Biochemist: The target is a bacterial DUF4376 domain-containing protein.

Target sequence: MSHVWTVQALDYAVSSGGKTNVVGTVHWRATKTQGDDIVEVYGTVGLADPGDTFIEWAKVTQADAIAWAKAALGSDEVTRLEASLDAQLTEKITPTTGSGRPWAA

Starting minibinder sequence: QSFEDVFAFPFSDGPDSPEARARAGRFAVASYREFRRAQPGVSAKVAREYVSSVLYTEGVPEDDRDALVDRVLEFLARQ

Structural biologist: All the structures and binding effects we discuss are predicted, not measured.

Biochemist: What does F35I+E49F+V54D do to the starting binder?

Structural biologist: Binder F35 rests against target V4 and I38. E49 also touches I38 and forms a salt bridge with target K92, while V54 grazes target R29. The mutant underperforms in silico and has no reliable placement on the target. Losing an aromatic contact or an ion pair could be responsible, as could the new charge, but the three effects can't be separated. The start remains our baseline.

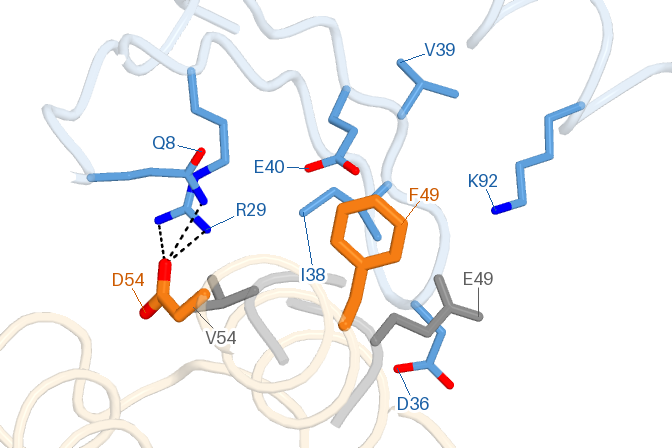
E49F+V54D near target R29, I38 and K92, with old side chains gray, new ones orange and target residues blue. These views use one predicted model apiece and draw its polar contacts as dashes; a bond that most other predictions lack is treated as absent in the text.

Biochemist: And Q39E?

Structural biologist: Q39, in a binder loop, touches target V4 and T33 and hydrogen-bonds to the latter. By the model, the mutant is about as likely to bind as the baseline. Glutamate keeps only the V4 contact, which suggests that the bond to T33 contributes little. The substitution isn't kept.

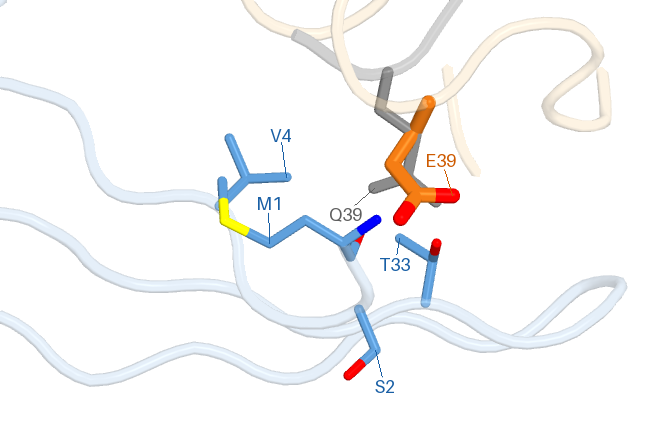
Q39E beside target V4 and T33.

Biochemist: What about two alanines, S31A+S53A?

Structural biologist: S31, on binder helix 2, just reaches target T6; S53, on helix 3, hydrogen-bonds to target R29 and E40. The pair is expected to help and becomes the baseline. A31 has no stable partner, while A53 lies against E40 and keeps the backbone bond to R29. Alanine favors helices more than serine does, which may outweigh the lost side-chain bonds, though neither substitution can be credited alone.

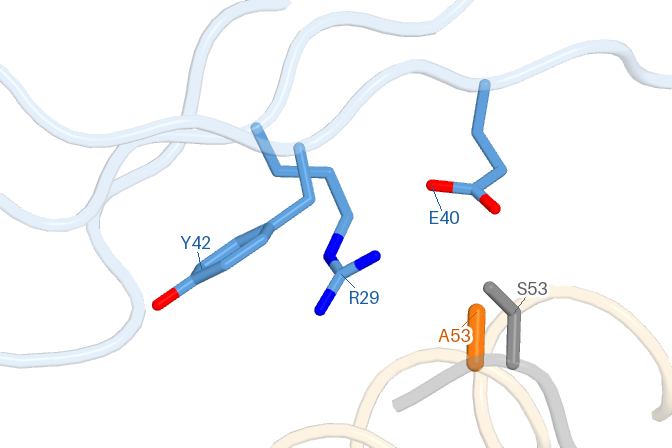
S53A with target R29, E40 and Y42.

Biochemist: With those alanines in place, how does E34L fare?

Structural biologist: E34, on binder helix 2, hydrogen-bonds to target Q62. Leucine is much less likely to bind, by the model, and no convincing complex emerges. Its side chain can't hydrogen-bond, so it probably removes a polar anchor.

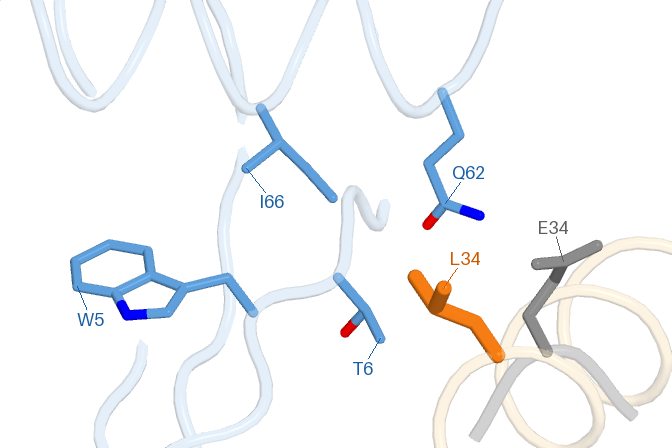
E34L near target W5, T6, Q62 and I66.

Biochemist: What happens with F27V?

Structural biologist: F27, earlier on the same helix, leans against target Q8. Valine is expected to hurt badly, leaving the binder's position uncertain. It may be too short to cover the surface the ring does, and its beta-branched shape is less suited to a helix.

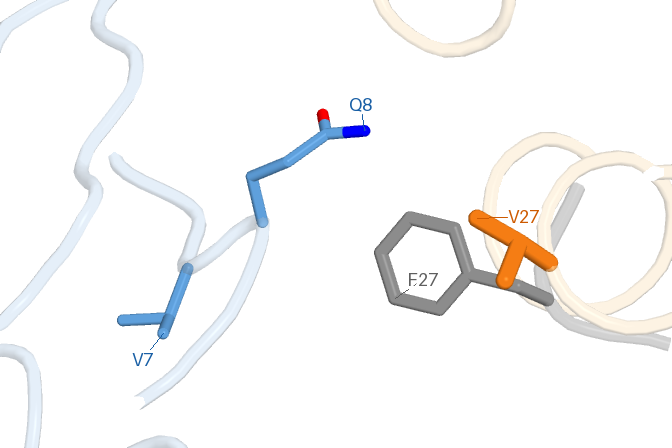
F27V overlaid on the baseline pose, beside target V7 and Q8.

Biochemist: And the arginines in E34R+K45R?

Structural biologist: Binder E34 bonds to target Q62, and K45, on helix 3, touches target D36 and bonds to its backbone. This mutant underperforms severely in silico, with no dependable docking. Since leucine at 34 is also costly, I suspect the loss of glutamate, but K45R may contribute.

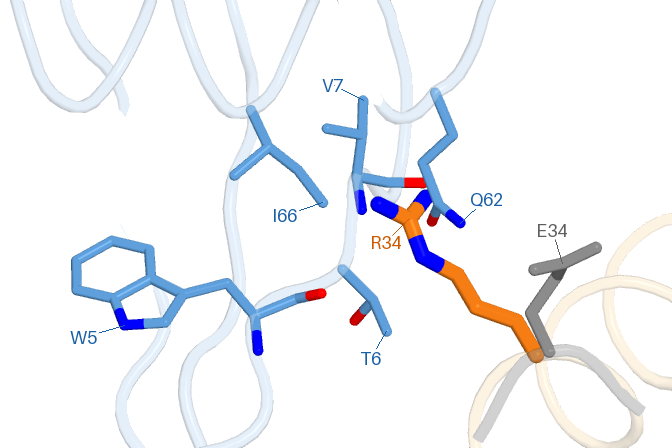
E34R superimposed on the baseline pose, near target W5, Q62 and I66.

Biochemist: How about A38T+K45M?

Structural biologist: Binder A38 sits against target V4, and K45 has that backbone bond to target D36. The model makes binding far less likely and can't settle on an arrangement. Methionine lacks lysine's hydrogen-bond donor, and threonine may crowd V4; either could matter.

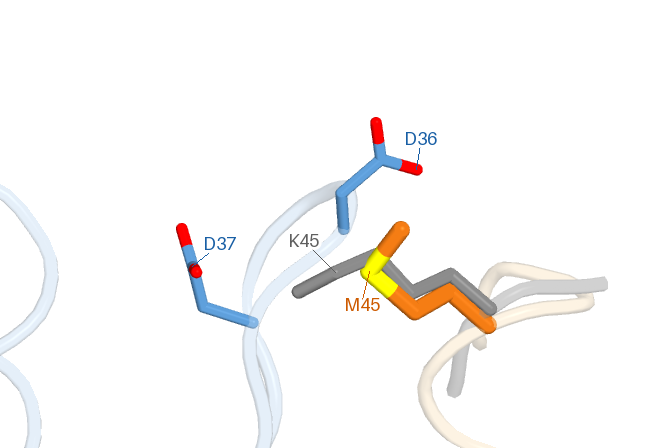
K45M laid over the baseline pose, beside target D36 and D37.

Biochemist: What does K45D do by itself?

Structural biologist: It replaces the same lysine, the one reaching the backbone of target D36, and is expected to hurt greatly. There is no trustworthy complex to inspect. Aspartate can't donate that bond and would put negative charge near target D36 and D37, so repulsion is plausible.

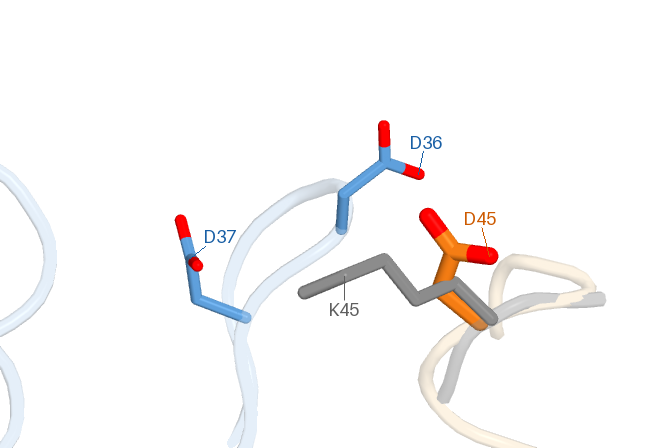
K45D mapped onto the baseline pose, with target D36 and D37.

Biochemist: What comes of A31E+Q39E+Y56R?

Structural biologist: Binder A31 and Y56 make no consistent contact, while Q39 touches target V4 and bonds to T33. The mutant outperforms the baseline by a wide margin in silico, and all three substitutions carry forward. E31 hydrogen-bonds to target T6, lies against T6, Q8 and R29, and forms a salt bridge with R29. R56 pairs with target E40, despite sitting near the like charge of R29. E39 keeps only V4. Since Q39E alone is neutral in the starting design, the new salt bridges to the target's strands are the likelier cause, although their shares are unknown.

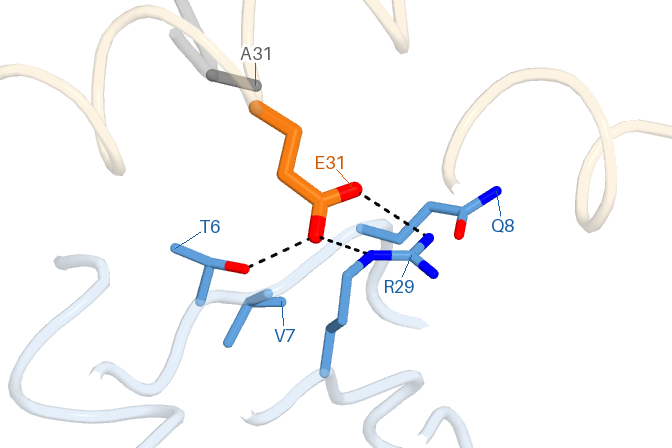
A31E among target T6, V7, Q8 and R29.

Biochemist: On that baseline, what about V54T?

Structural biologist: V54, on binder helix 3, only skims target Q8 and R29. Threonine is much less likely to bind, by the model. It gains a hydrogen bond to R29, but binder E31 loses its packing against Q8 and R29, and F27 loses target A9. The hydroxyl may disturb the arrangement around R29, costing more than the added bond returns.

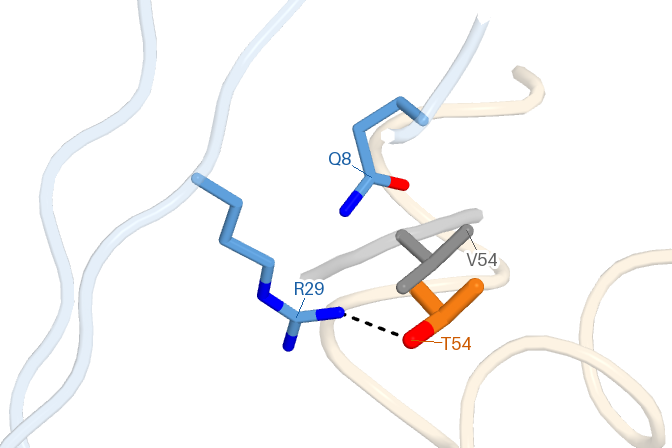
V54T next to target Q8 and R29.

Biochemist: And E34D+S43E+V54K?

Structural biologist: Binder E34 bonds to target Q62, loop residue S43 bonds to target D36, and V54 lies at the edge of target Q8 and R29. The combination is expected to hurt heavily and yields no credible binding geometry. Aspartate may fall short of Q62, while E43 and K54 would each face a like charge. None is isolated here.

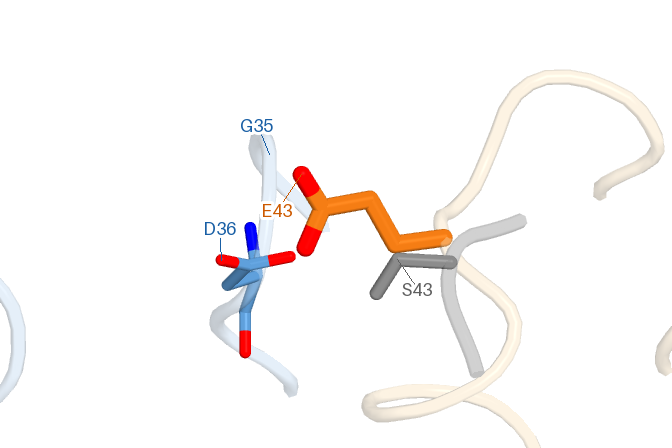
S43E overlaid on the baseline pose, by target G35 and D36.

Biochemist: What if position 31 returns to serine, with E31S?

Structural biologist: Binder E31 bonds to target T6, touches Q8 and pairs with R29. The mutant underperforms in silico, so glutamate stays. Serine makes no lasting target contact, and binder T57 loses its hydrogen bond to Q8, though the V54 backbone gains one. This supports a contribution from E31 itself, probably through its reach and charge.

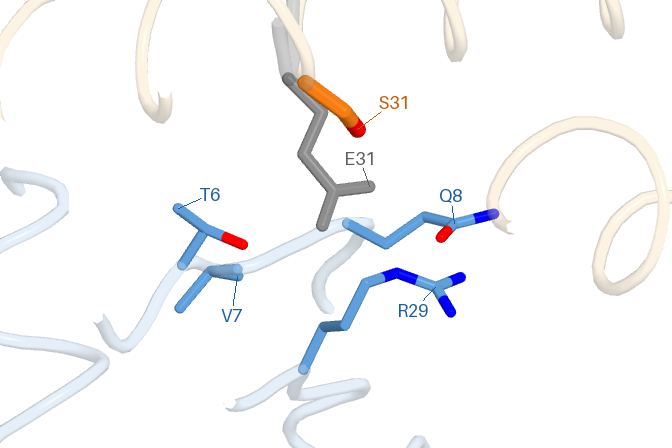
E31S with target T6, V7, Q8 and R29.

Biochemist: How does E34T+V46T fare?

Structural biologist: Besides binder E34's bond to target Q62, this involves V46, which nestles against target T33, D36 and I38. Binding is far less likely, by the model, and the placement is unresolved. Threonine may be too short at 34 or too polar at 46.

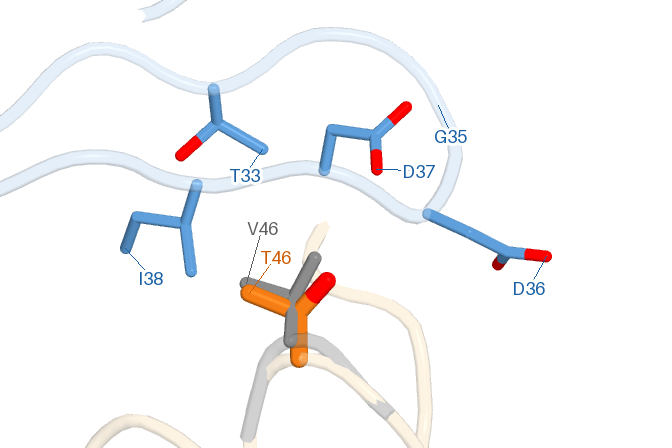
V46T superimposed on the baseline pose, among target T33, D36 and I38.

Biochemist: What about E34S+V54Y+E58N?

Structural biologist: Binder E34 bonds to target Q62, V54 brushes target Q8 and R29, and E58, on helix 3, touches and bonds to Q8. The mutant greatly underperforms in silico, without a well-defined complex. Shortening the glutamates could break their bonds, and tyrosine may not fit at 54.

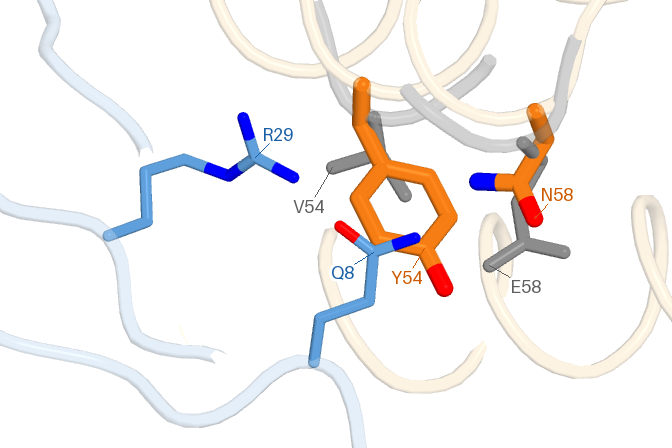
V54Y+E58N laid over the baseline pose, near target Q8 and R29.

Biochemist: And swapping acid for amide, with E31Q?

Structural biologist: The binder's glutamate bonds to target T6 and forms the salt bridge with R29. Glutamine is expected to hurt severely, and the binder can't be placed with confidence. Having similar length but no charge, it points to the salt bridge as important. Yet serine is also uncharged and costs less, a difference the contacts don't explain.

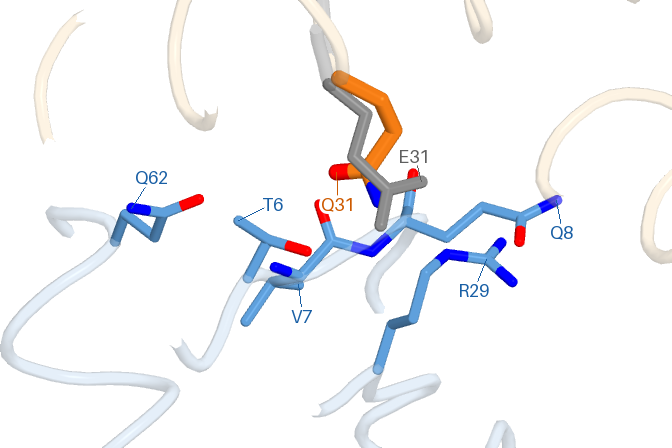
E31Q mapped onto the baseline pose, with target T6, Q8 and R29.

Biochemist: What does E49R do?

Structural biologist: E49, on binder helix 3, rests on target I38 and pairs with K92. By the model, arginine is much less likely to bind, with no clear docking arrangement. Reversing the charge presumably turns attraction to K92 into repulsion.

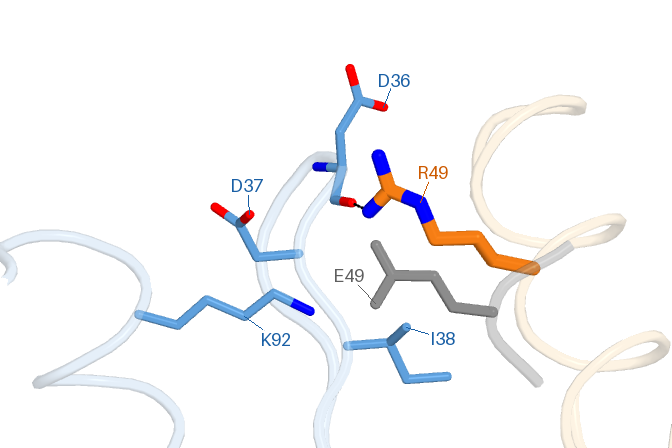
E49R near target D36, I38 and K92.

Biochemist: And Y50K+A53K+V54Q?

Structural biologist: Binder Y50 bonds to target T6 and spreads over R29, T31 and I38. A53 touches target E40, and V54 lightly meets target Q8 and R29. This mutant underperforms drastically in silico, and its contacts can't be read reliably. Removing the ring while bringing lysines near positive R29 is a likely problem, though V54Q may also matter.

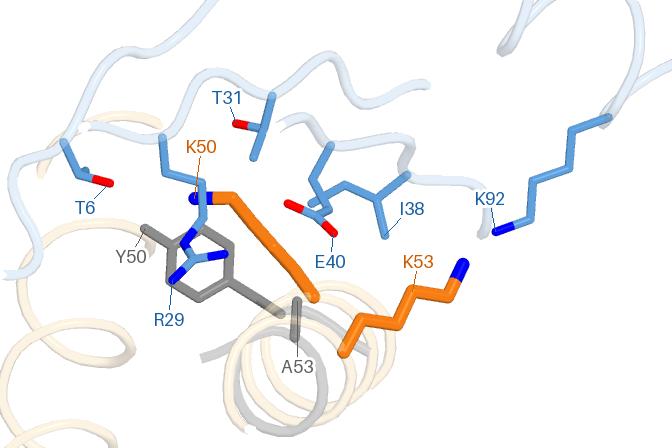
Y50K+A53K overlaid on the baseline pose, with target R29, T31, I38 and E40.

Biochemist: How about E31D+K45R+Y50F?

Structural biologist: Binder E31 and Y50 both bond to target T6, and E31 pairs with R29. In this baseline, K45 bonds to the backbone of target D36 and forms a salt bridge with D37. Together the substitutions are expected to hurt a great deal. D31 merely touches Q8, R45 merely touches D36, and F50 rests on T31 and I38. Each swap is chemically conservative, yet all those polar links disappear, suggesting that exact side-chain geometry matters. The cost can't be assigned to any one swap.

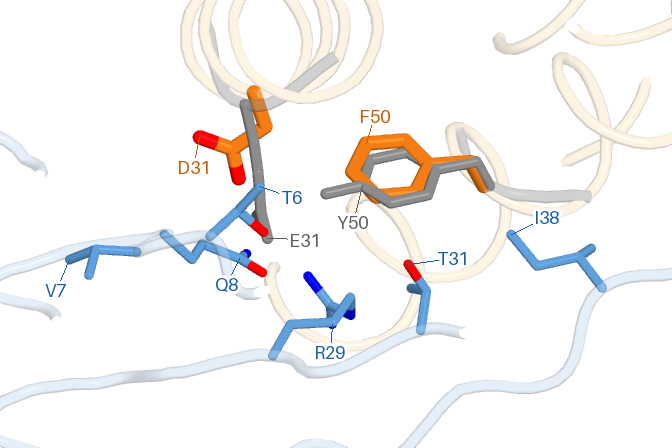
E31D+Y50F among target T6, Q8, R29, T31 and I38.

Biochemist: What does Y50F do alone?

Structural biologist: The binder's tyrosine bonds to target T6 and covers R29, T31 and I38. Phenylalanine outperforms it in silico and is kept. The ring retains that packing without the hydrogen bond, and binder E31 gains contact with target V7. Because E31 also bonds to T6, the hydroxyl may be redundant. The previous mutant's loss therefore probably comes from E31D, K45R or both.

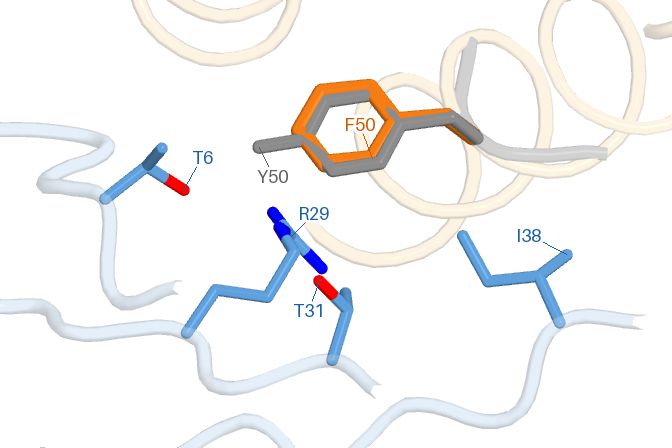
Y50F against target T6, R29, T31 and I38.

Biochemist: Which design comes out best overall?

Structural biologist: That one, carrying S31E+Q39E+Y50F+S53A+Y56R relative to the start. By the model, it is far more likely to bind than the starting design, and its interface is confidently predicted.

Final sequence: QSFEDVFAFPFSDGPDSPEARARAGRFAVAEYREFRRAEPGVSAKVAREFVSAVLRTEGVPEDDRDALVDRVLEFLARQ

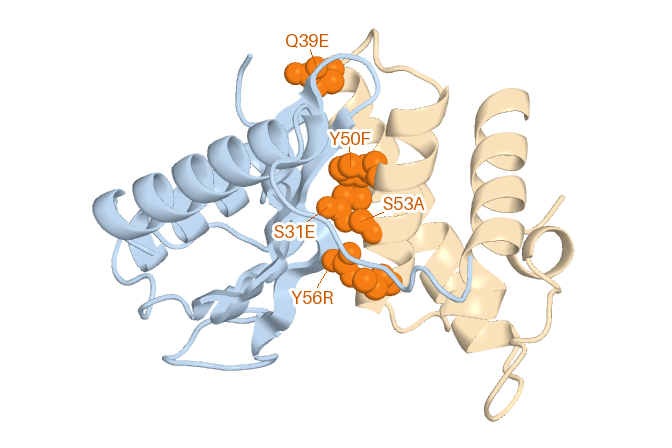
The whole final complex, with the target pale blue, the binder pale orange and side chains that differ from the start as orange spheres.

Biochemist: So what does this target want from a binder?

Structural biologist: The predictions favor nonpolar packing on its strands, surrounded by well-matched polar groups. Binder F35, A38, V46 and F50 cover the patch formed by target V4, T31, T33 and I38. Phenylalanine is preferred to tyrosine at binder position 50, at least with E31 present, and to valine at 27, beside target Q8 and A9.

Around that patch, they favor glutamate at binder position 31 for target T6 and R29, at 34 for Q62, and at 49 for K92, with lysine at 45 for the acidic D36 loop. Binder R56 and a small A53 suit target E40, though each arrives alongside other substitutions. Binder S43 bonds to target D36, and T57 and E58 to Q8, but their individual worth is untested. Position 39 accepts glutamine or glutamate.

The predictions disfavor reversing the charge at binder position 45 or 49, neutralizing E31, and probably shortening it. Every mutant that replaces E34 or V54 underperforms in silico, so even a lightly touching residue like V54 is best preserved. Hydrogen bonds alone are a poor guide: adding one at 54 is expected to hurt, while removing one at 50 is expected to help.